The target is a YceD family protein from an uncultured Subdoligranulum species, possibly a single domain of it. Its site combines acidic loops, a central helix with both charged and hydrophobic side chains, and a leucine-rich helix near the C-terminus.

Target sequence: MQFDLRSFLENARVPYQAHFLADLSQADFGSFALSAPAECDFSATPTAEGAALLLCVKAQIEAECARCLEPIHRQYDFQREYLVRMRDVEDPDFELPCQEKGCLDLNELVFQELVFEVPAVLLCSADCQGLCPICGKKKVAGCTCHSADDAAPVDARLSILKQLLS

Starting design, a helical minibinder of 90 residues: MRRRRRRRSEEEEERRRLRRLQRRLLLKILLEMLSEGPPENRKKRKKLNQIFQRSKSGKKAMKKIEEYFEFHFPNNDYWEELKEFFNKFA

Co-folded model of the target and the binder:
């Protein structure tokens, strides 16, 4: 789904609106996946300084608990507002996924906003202690095994960031 | 010549895409780690998110976020590691 943001900023006199399904089933989110296309609404409204963009996203995600690997199913329903100007479109560090011609890739925008909205570490419960590395049972109940993992605990979120450094 | 220019343009777009994703992941993880902090810091965490959401330039956003974090969270246990990420993804 493409939106000609440059042309809109230059020429538009009336709002633009679109409802679309973003098929992100083949996208690599790392820790989660979409089981169905994301239901999206996009609008753009001319302003004195440029344009006001609104993106609304409804998505069903599937993941595994970061500690115990139990399946997790979550629904996310969110919106984002962007105030853009022509000089923003021409900035090579513009945070919106604009191509060289100033066309905004709405599927990529939905992908980027889902990466931000969905927690990096999803847990089946806030109190999840994960699995015992020796017996494979949840540590909360029934595990009597002793583990050496208390010597150097690594936050899963920090491990994700360390992978990005390479 | 034309094929060479197309390939360089496609490589540059992918590099920008990757950089945008890296910045989003860094900020998301930063905000999640800080949400475990004391409730008195809720306004500061909200401000970090606002800086990112309101900025149109990823480099400027990361620099502002780094400056804000350094000023308001100077004793965070992960600060030395986070500095490395800010330097990488600016």
């Amino acid at each position: 789904m493409q939106f000609d943001l440059r042309s809109f900023l230059e020429n538009a006199r009336v709002p633009y609106q679109a409802h679309f399904l973003a098929d992100l089933s083949q996208a690599d989110f790392g820790s989660f996946a979409l089981s169905a296309p994301a239901e999206c609404d996009f609008s753009a409204t001319p302003t004195a300084e440029g344009a006001a963009l609104l993106l609304c996203v409804k998505a069903q995600i599937e993941a595994e608990c970061a500690r115990c690997l139990e399946p997790i199913h979550r629904q996310y329903d969110f919106q984002r507002e962007y105030l853009v100007r022509m000089r923003d479109v021409e900035d090579p560090d513009f945070e919106l996924p604009c191509q060289e011609k100033g066309c905004l890739d709405l599927n990529e925008l939905v992908f980027q906003e889902l990466v931000f909205e969905v927690p990096a570490v999803l847990l089946c419960s806030a109190d999840c202690q994960g699995l015992c590395p020796i017996c494979g049972k949840k540590k909360v109940a029934g595990c009597t095994c002793h583990s050496a993992d208390d010597a150097a605990p690594v936050d899963a979120r920090l491990s994700i960031l360390k992978q990005l450094l390479s | 010549m034309r094929r060479r220019r197309r390939r360089r343009s496609e490589e540059e777009e992918e590099r920008r895409r990757l950089r945008r994703l890296q910045r989003r992941l860094l900020l998301k993880i930063l905000l999640e780690m800080l949400s475990e902090g004391p409730p008195e810091n809720r306004k500061k965490r909200k401000k970090l998110n606002q800086i990112f959401q309101r900025s149109k330039s990823g480099k400027k956003a990361m620099k502002k976020i780094e400056e804000y974090f350094e000023f308001h969270f100077p004793n965070n246990d992960y600060w030395e590691e986070l500095k490395e990420f800010f330097n990488k993804f600016a």

Every structure and outcome here is a computed view of the interface, and none comes from a laboratory. Each mutant carries swaps in the binder and is compared with the template, the best design so far. The first template is the starting design, which has no reliable modelled placement on the target.

## Mutant 1

L21Q+E81Y+F85A weakens predicted binding. The swaps remove hydrophobic side chains from binder helices 1 and 4 and add a tyrosine to helix 4. Neither design docks convincingly, so contacts cannot explain the difference. The template stays.

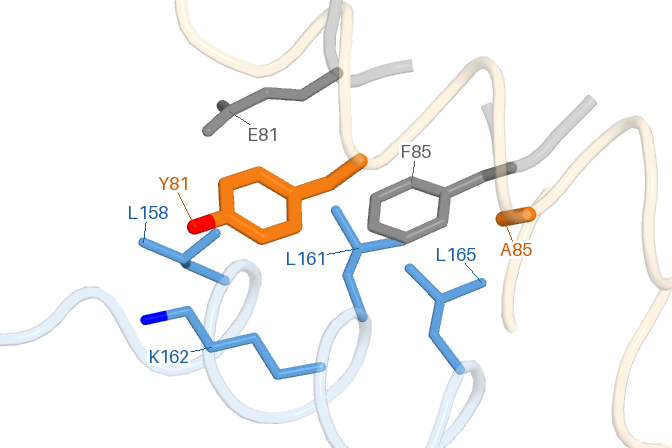
E81Y and F85A near target L158, L161, K162 and L165, with old side chains gray, new ones orange and target residues blue. In every panel, a dashed line is a polar contact in that particular model; a bond that most other predictions lack is treated as absent in the text.

## Mutant 2

With E13R+E36D+G58S, predicted binding is stronger, and this becomes the template. A defined pose appears. In helix 1, binder R13 lies against target E100 and binder D36 forms a salt bridge with target R157. In helix 3, binder S58 hydrogen-bonds to target E95. All make chemical sense, but no swap can be credited separately.

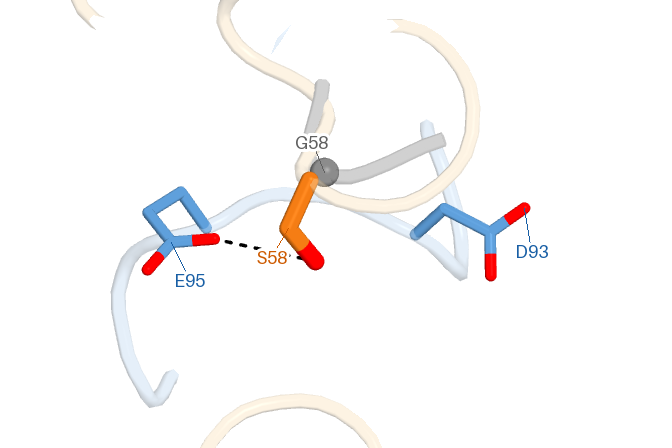
G58S with target D93 and E95.

## Mutant 3

R20S makes predicted binding much weaker and is discarded. The arginine reaches from helix 1 to rest on target E95 and hydrogen-bond to target Q112. Serine is probably too short to do either, and the model no longer settles on a pose.

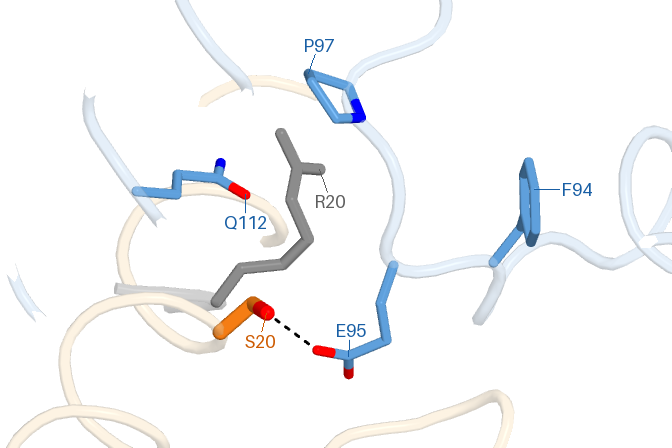
R20S with target F94, E95, P97 and Q112.

## Mutant 4

R17K leaves predicted binding about the same, so the template stands. The arginine's salt bridge to target E108 goes, and lysine finds no lasting partner. Nearby, target D93 gains a salt bridge from binder K59 and loses a backbone hydrogen bond from binder S57. The bridge at 17 seems dispensable, at least with the positive charge retained.

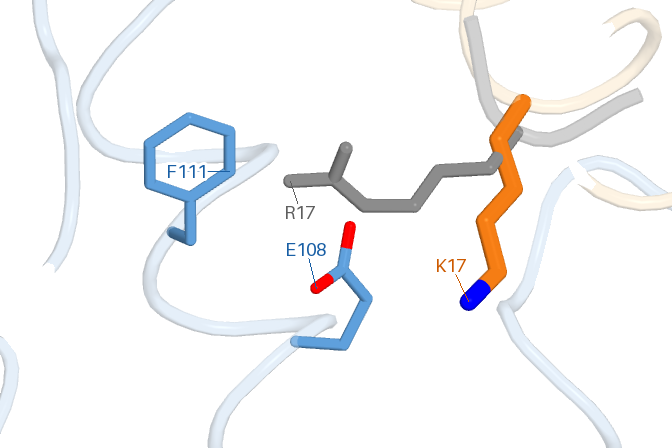
R17K with target E108 and F111.

## Mutant 5

Predicted binding is far weaker for R24T+L25W+S58N, which loses its defined pose and is dropped. In the template, binder R24 bridges target E95 and E113, binder L25 sits against target L164, and binder S58 bonds to target E95. Lost charge pairing or crowding by the larger side chains could each be responsible.

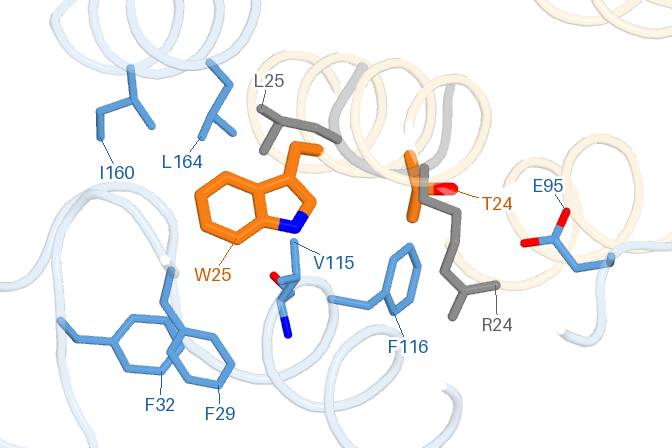
R24T and L25W, laid onto the earlier design's pose, with target F29, F32, E95, V115, F116, I160 and L164.

## Mutant 6

Q53R strengthens predicted binding and is carried forward. The glutamine in helix 2 has no regular partner, whereas arginine forms a salt bridge with target E113. It also lies against the like-charged target R80, a cost apparently outweighed by the new pairing. Binder K59 gains a bridge to target D93 as well.

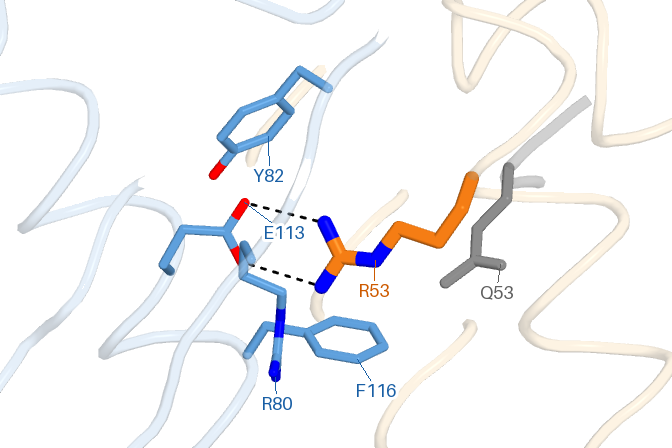
Q53R with target R80, Y82, E113 and F116.

## Mutant 7

N49R+K60E+E70D makes little difference to predicted binding and is not kept. Binder position 49 loses a glancing contact with target F116, position 60 loses its salt bridge to target D91, and position 70 remains unengaged. Binder L27 also leaves target F116, and binder R53 loses both its bridge and its like-charge encounter. The contacts do not explain why so much loss is tolerated.

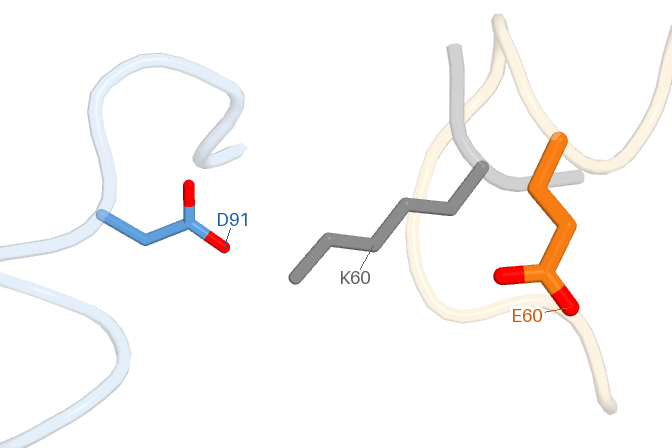
K60E with target D91.

## Mutant 8

For S58I, predicted binding is much weaker, and serine stays. Binder S58 hydrogen-bonds to target E95 through both backbone and side chain. Isoleucine has no hydroxyl and puts branched hydrocarbon beside a carboxylate, which plausibly explains why no reliable pose remains.

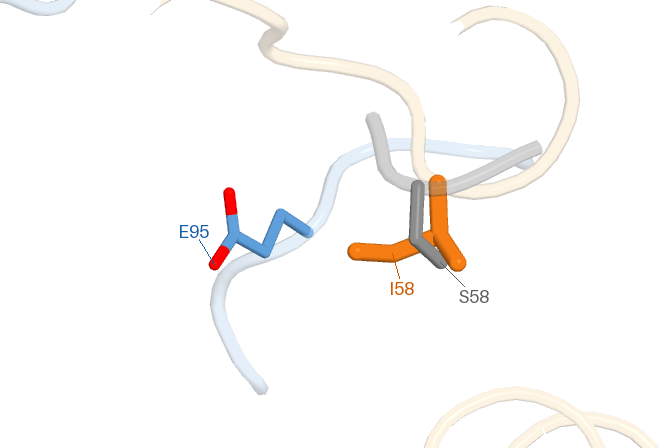
S58I with target E95.

## Mutant 9

L25M+F89L gives stronger predicted binding and a new template. Binder M25 keeps the leucine's contact with target L164, while position 89, in helix 4, shifts from target L164 to L165. Binder Q22 gains a hydrogen bond to the backbone of target L164, and binder E84 leaves target L165. The pair may fit this hydrophobic helix better, though neither swap is tested alone.

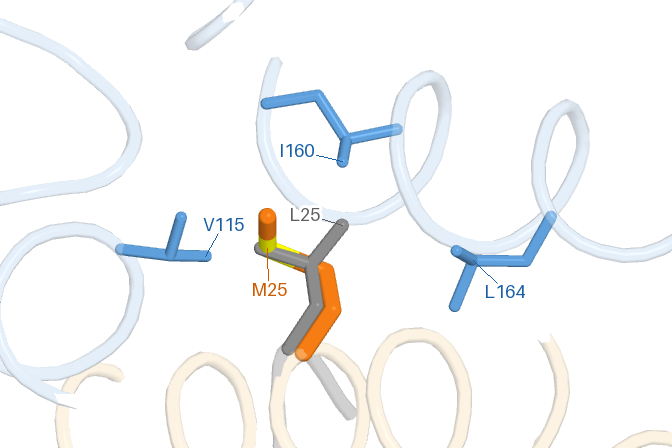
L25M with target V115, I160 and L164.

## Mutant 10

Predicted binding is essentially unchanged by E10R+M33F, and the template is retained. Binder position 10 has no stable contact with either charge. At 33, phenylalanine rests on target D155, R157 and L158, which methionine only grazes. Binder R16 adds a hydrogen bond to the backbone of target P92, yet the extra contact brings no net gain.

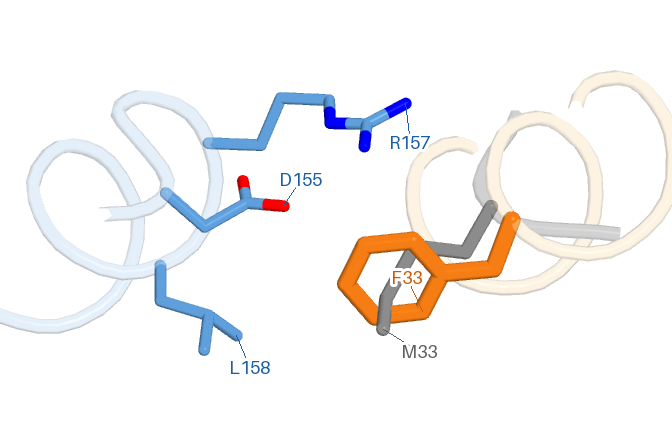
M33F with target D155, R157 and L158.

## Mutant 11

R16I+K59N sharply weakens predicted binding and is set aside. Binder R16 and K59 both form salt bridges with target D93. Isoleucine loses contact altogether, including with target P92, and asparagine replaces its bridge with a hydrogen bond. Binder S58 also loses its backbone bond to target E95. This acidic loop appears to favor positive partners, though the swaps' shares are unknown.

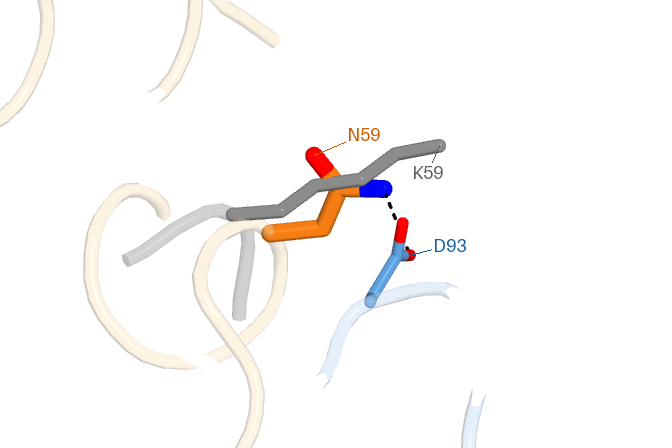
K59N with target D93.

## Mutant 12

With R13E+R17Q, predicted binding is far weaker, so both arginines stay. Binder R13 bonds to the backbone of target C98 and lies along target Q99 and E100, while glutamate merely brushes C98. Binder Q17 loses the bridge to target E108. Since R17K loses that bridge harmlessly, the likelier cause is charge: an acid at 13, a neutral residue at 17, or both, facing an acidic surface.

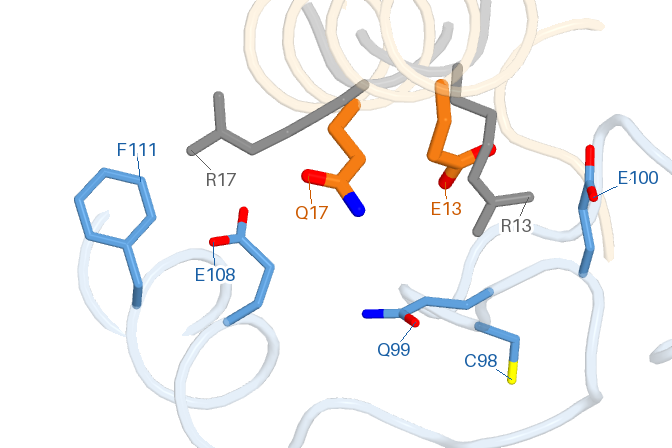
R13E and R17Q with target C98, Q99, E100, E108 and F111.

## Mutant 13

M33F alone leaves predicted binding much as it was and is not adopted here. The ring again turns light contact with target D155, R157 and L158 into fuller packing. This partly charged patch may offer little reward for an aromatic side chain.

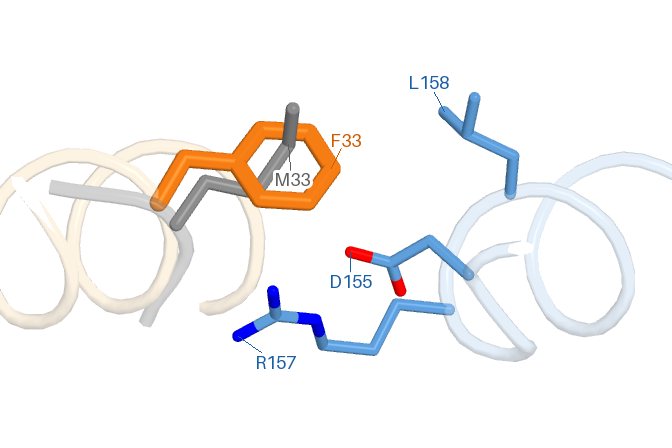
M33F with target D155, R157 and L158.

## Mutant 14

R4S has no appreciable effect on predicted binding, and the template stays. Neither side chain, at the start of helix 1, engages the target. Binder K28 gains contact with target P119, without evident benefit.

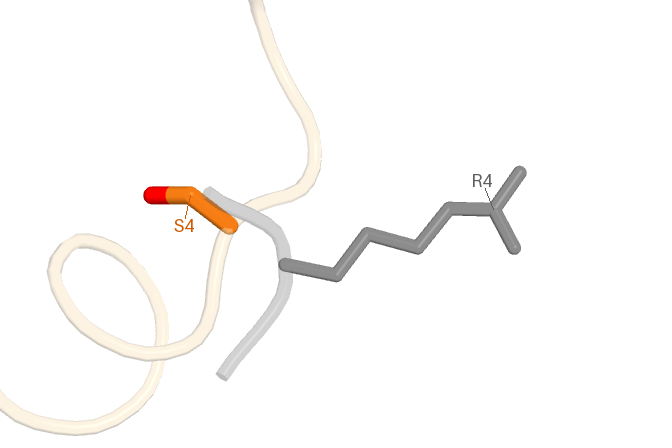
R4S, with no target residue close enough to be drawn.

## Mutant 15

Predicted binding is much weaker with E32N, which is discarded. Binder E32, in helix 1, hydrogen-bonds to the backbone of target A120, and both rests on and bonds to target R157. Asparagine is shorter and uncharged, so it probably cannot link these two parts of the target. The pose becomes uncertain.

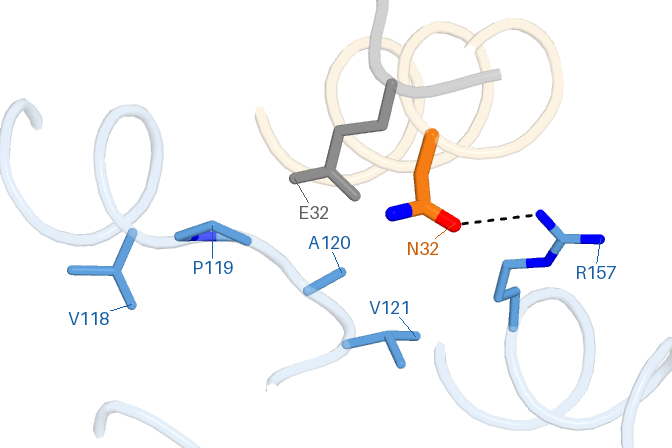
E32N with target V118, P119, A120, V121 and R157.

## Mutant 16

L26V yields weaker predicted binding, so leucine remains. Both side chains touch target L161, but binder E32 no longer packs against target R157. The shorter valine, which is also less comfortable in a helix, may seat helix 1 less well.

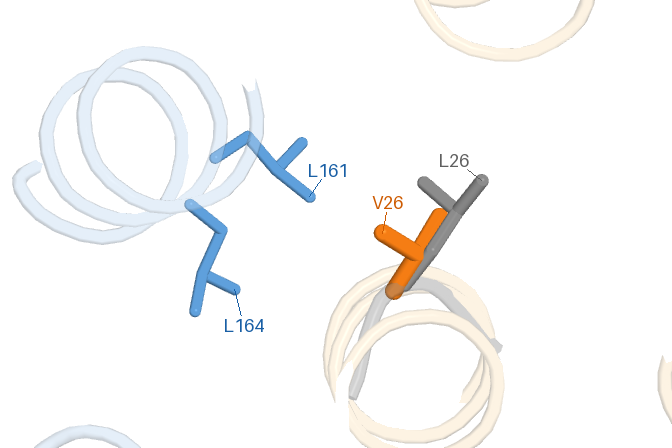
L26V with target L161 and L164.

## Mutant 17

M33F+F69M makes predicted binding stronger and becomes the template. Binder F33 now only skims target R157, and position 69, in helix 3, is unengaged before and after. Elsewhere, binder I29 gains contact with target A120, binder L82 meets target L158, and binder K56 is no longer close to the like-charged target R85. Because M33F alone is neutral, the gain presumably needs F69M, alone or in combination, perhaps through repacking within the binder.

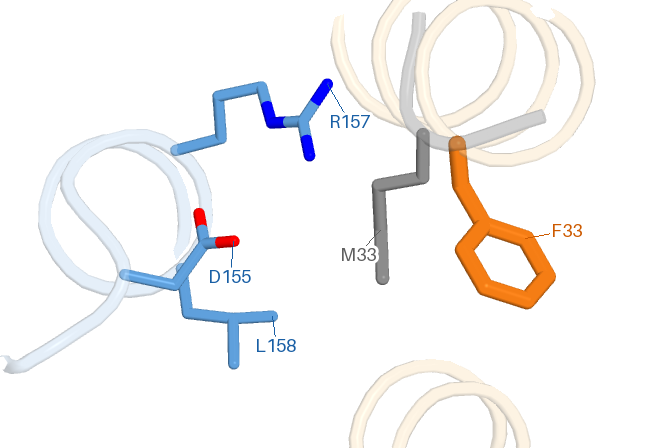
M33F with target D155, R157 and L158.

## Mutant 18

K28Y+F33M leaves predicted binding far weaker, with no dependable pose, and is dropped. Binder K28 hydrogen-bonds to the backbones of target V115 and V118 while lying against target F116 and A120. A rigid tyrosine is unlikely to reproduce that fit. Earlier templates tolerate methionine at 33, so K28Y is the main suspect, although it is not isolated.

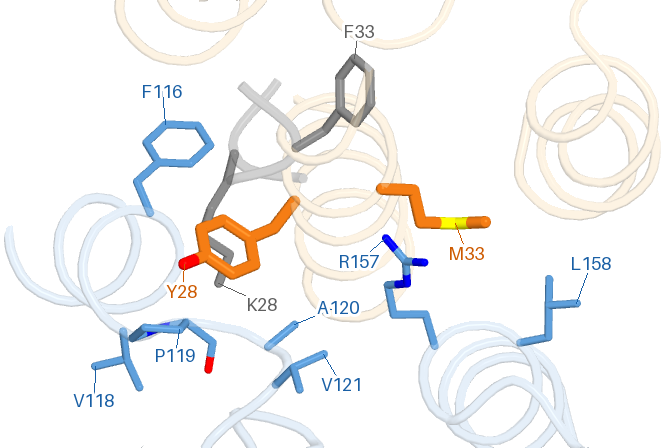
K28Y and F33M with target F116, V118, P119, A120, V121, R157 and L158.

## The design and its target

The best design overall is mutant 17, which carries E13R+L25M+M33F+E36D+Q53R+G58S+F69M+F89L. Its predicted binding is far stronger than that of the start, and its interface is modelled with confidence.

Final sequence: MRRRRRRRSEEERERRRLRRLQRRMLLKILLEFLSDGPPENRKKRKKLNQIFRRSKSSKKAMKKIEEYMEFHFPNNDYWEELKEFFNKLA

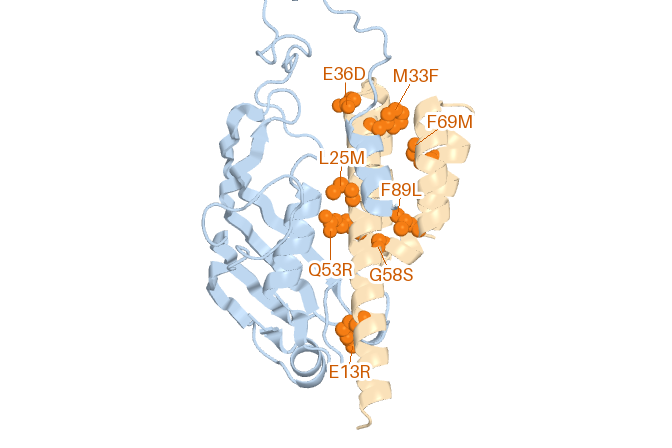
The final complex, with the target pale blue, the binder pale orange and side chains that differ from the start as orange spheres.

Against the target's acidic surface, the predictions favor long, positive side chains. Binder R20 reaches target E95 and Q112, and binder R53 pairs with target E113, both supported by single swaps. Grouped swaps also point to binder R13 at target E100, binder R16 and K59 at target D93, and binder R24 between target E95 and E113. Binder position 58 favors a small hydrogen-bonding serine beside target E95.

Further along helix 1, the predictions favor lysine at binder 28 for the backbone of target V115 and V118, and glutamate at binder 32 for target A120 and R157, which binder D36 also pairs with. The target's C-terminal helix takes hydrophobic partners: binder M25 on target I160 and L164, binder L26 on target L161, and binder F85 and L89 on target L165.

The changes to avoid, by these predictions, are shortening binder 20, 26 or 32, placing a branched hydrophobe at 58, stripping positive charge from the group at 13, 16, 17 and 59, and probably putting an aromatic ring at 28. Binder positions 4 and 10 appear tolerant, and fuller packing at 33 is not enough by itself.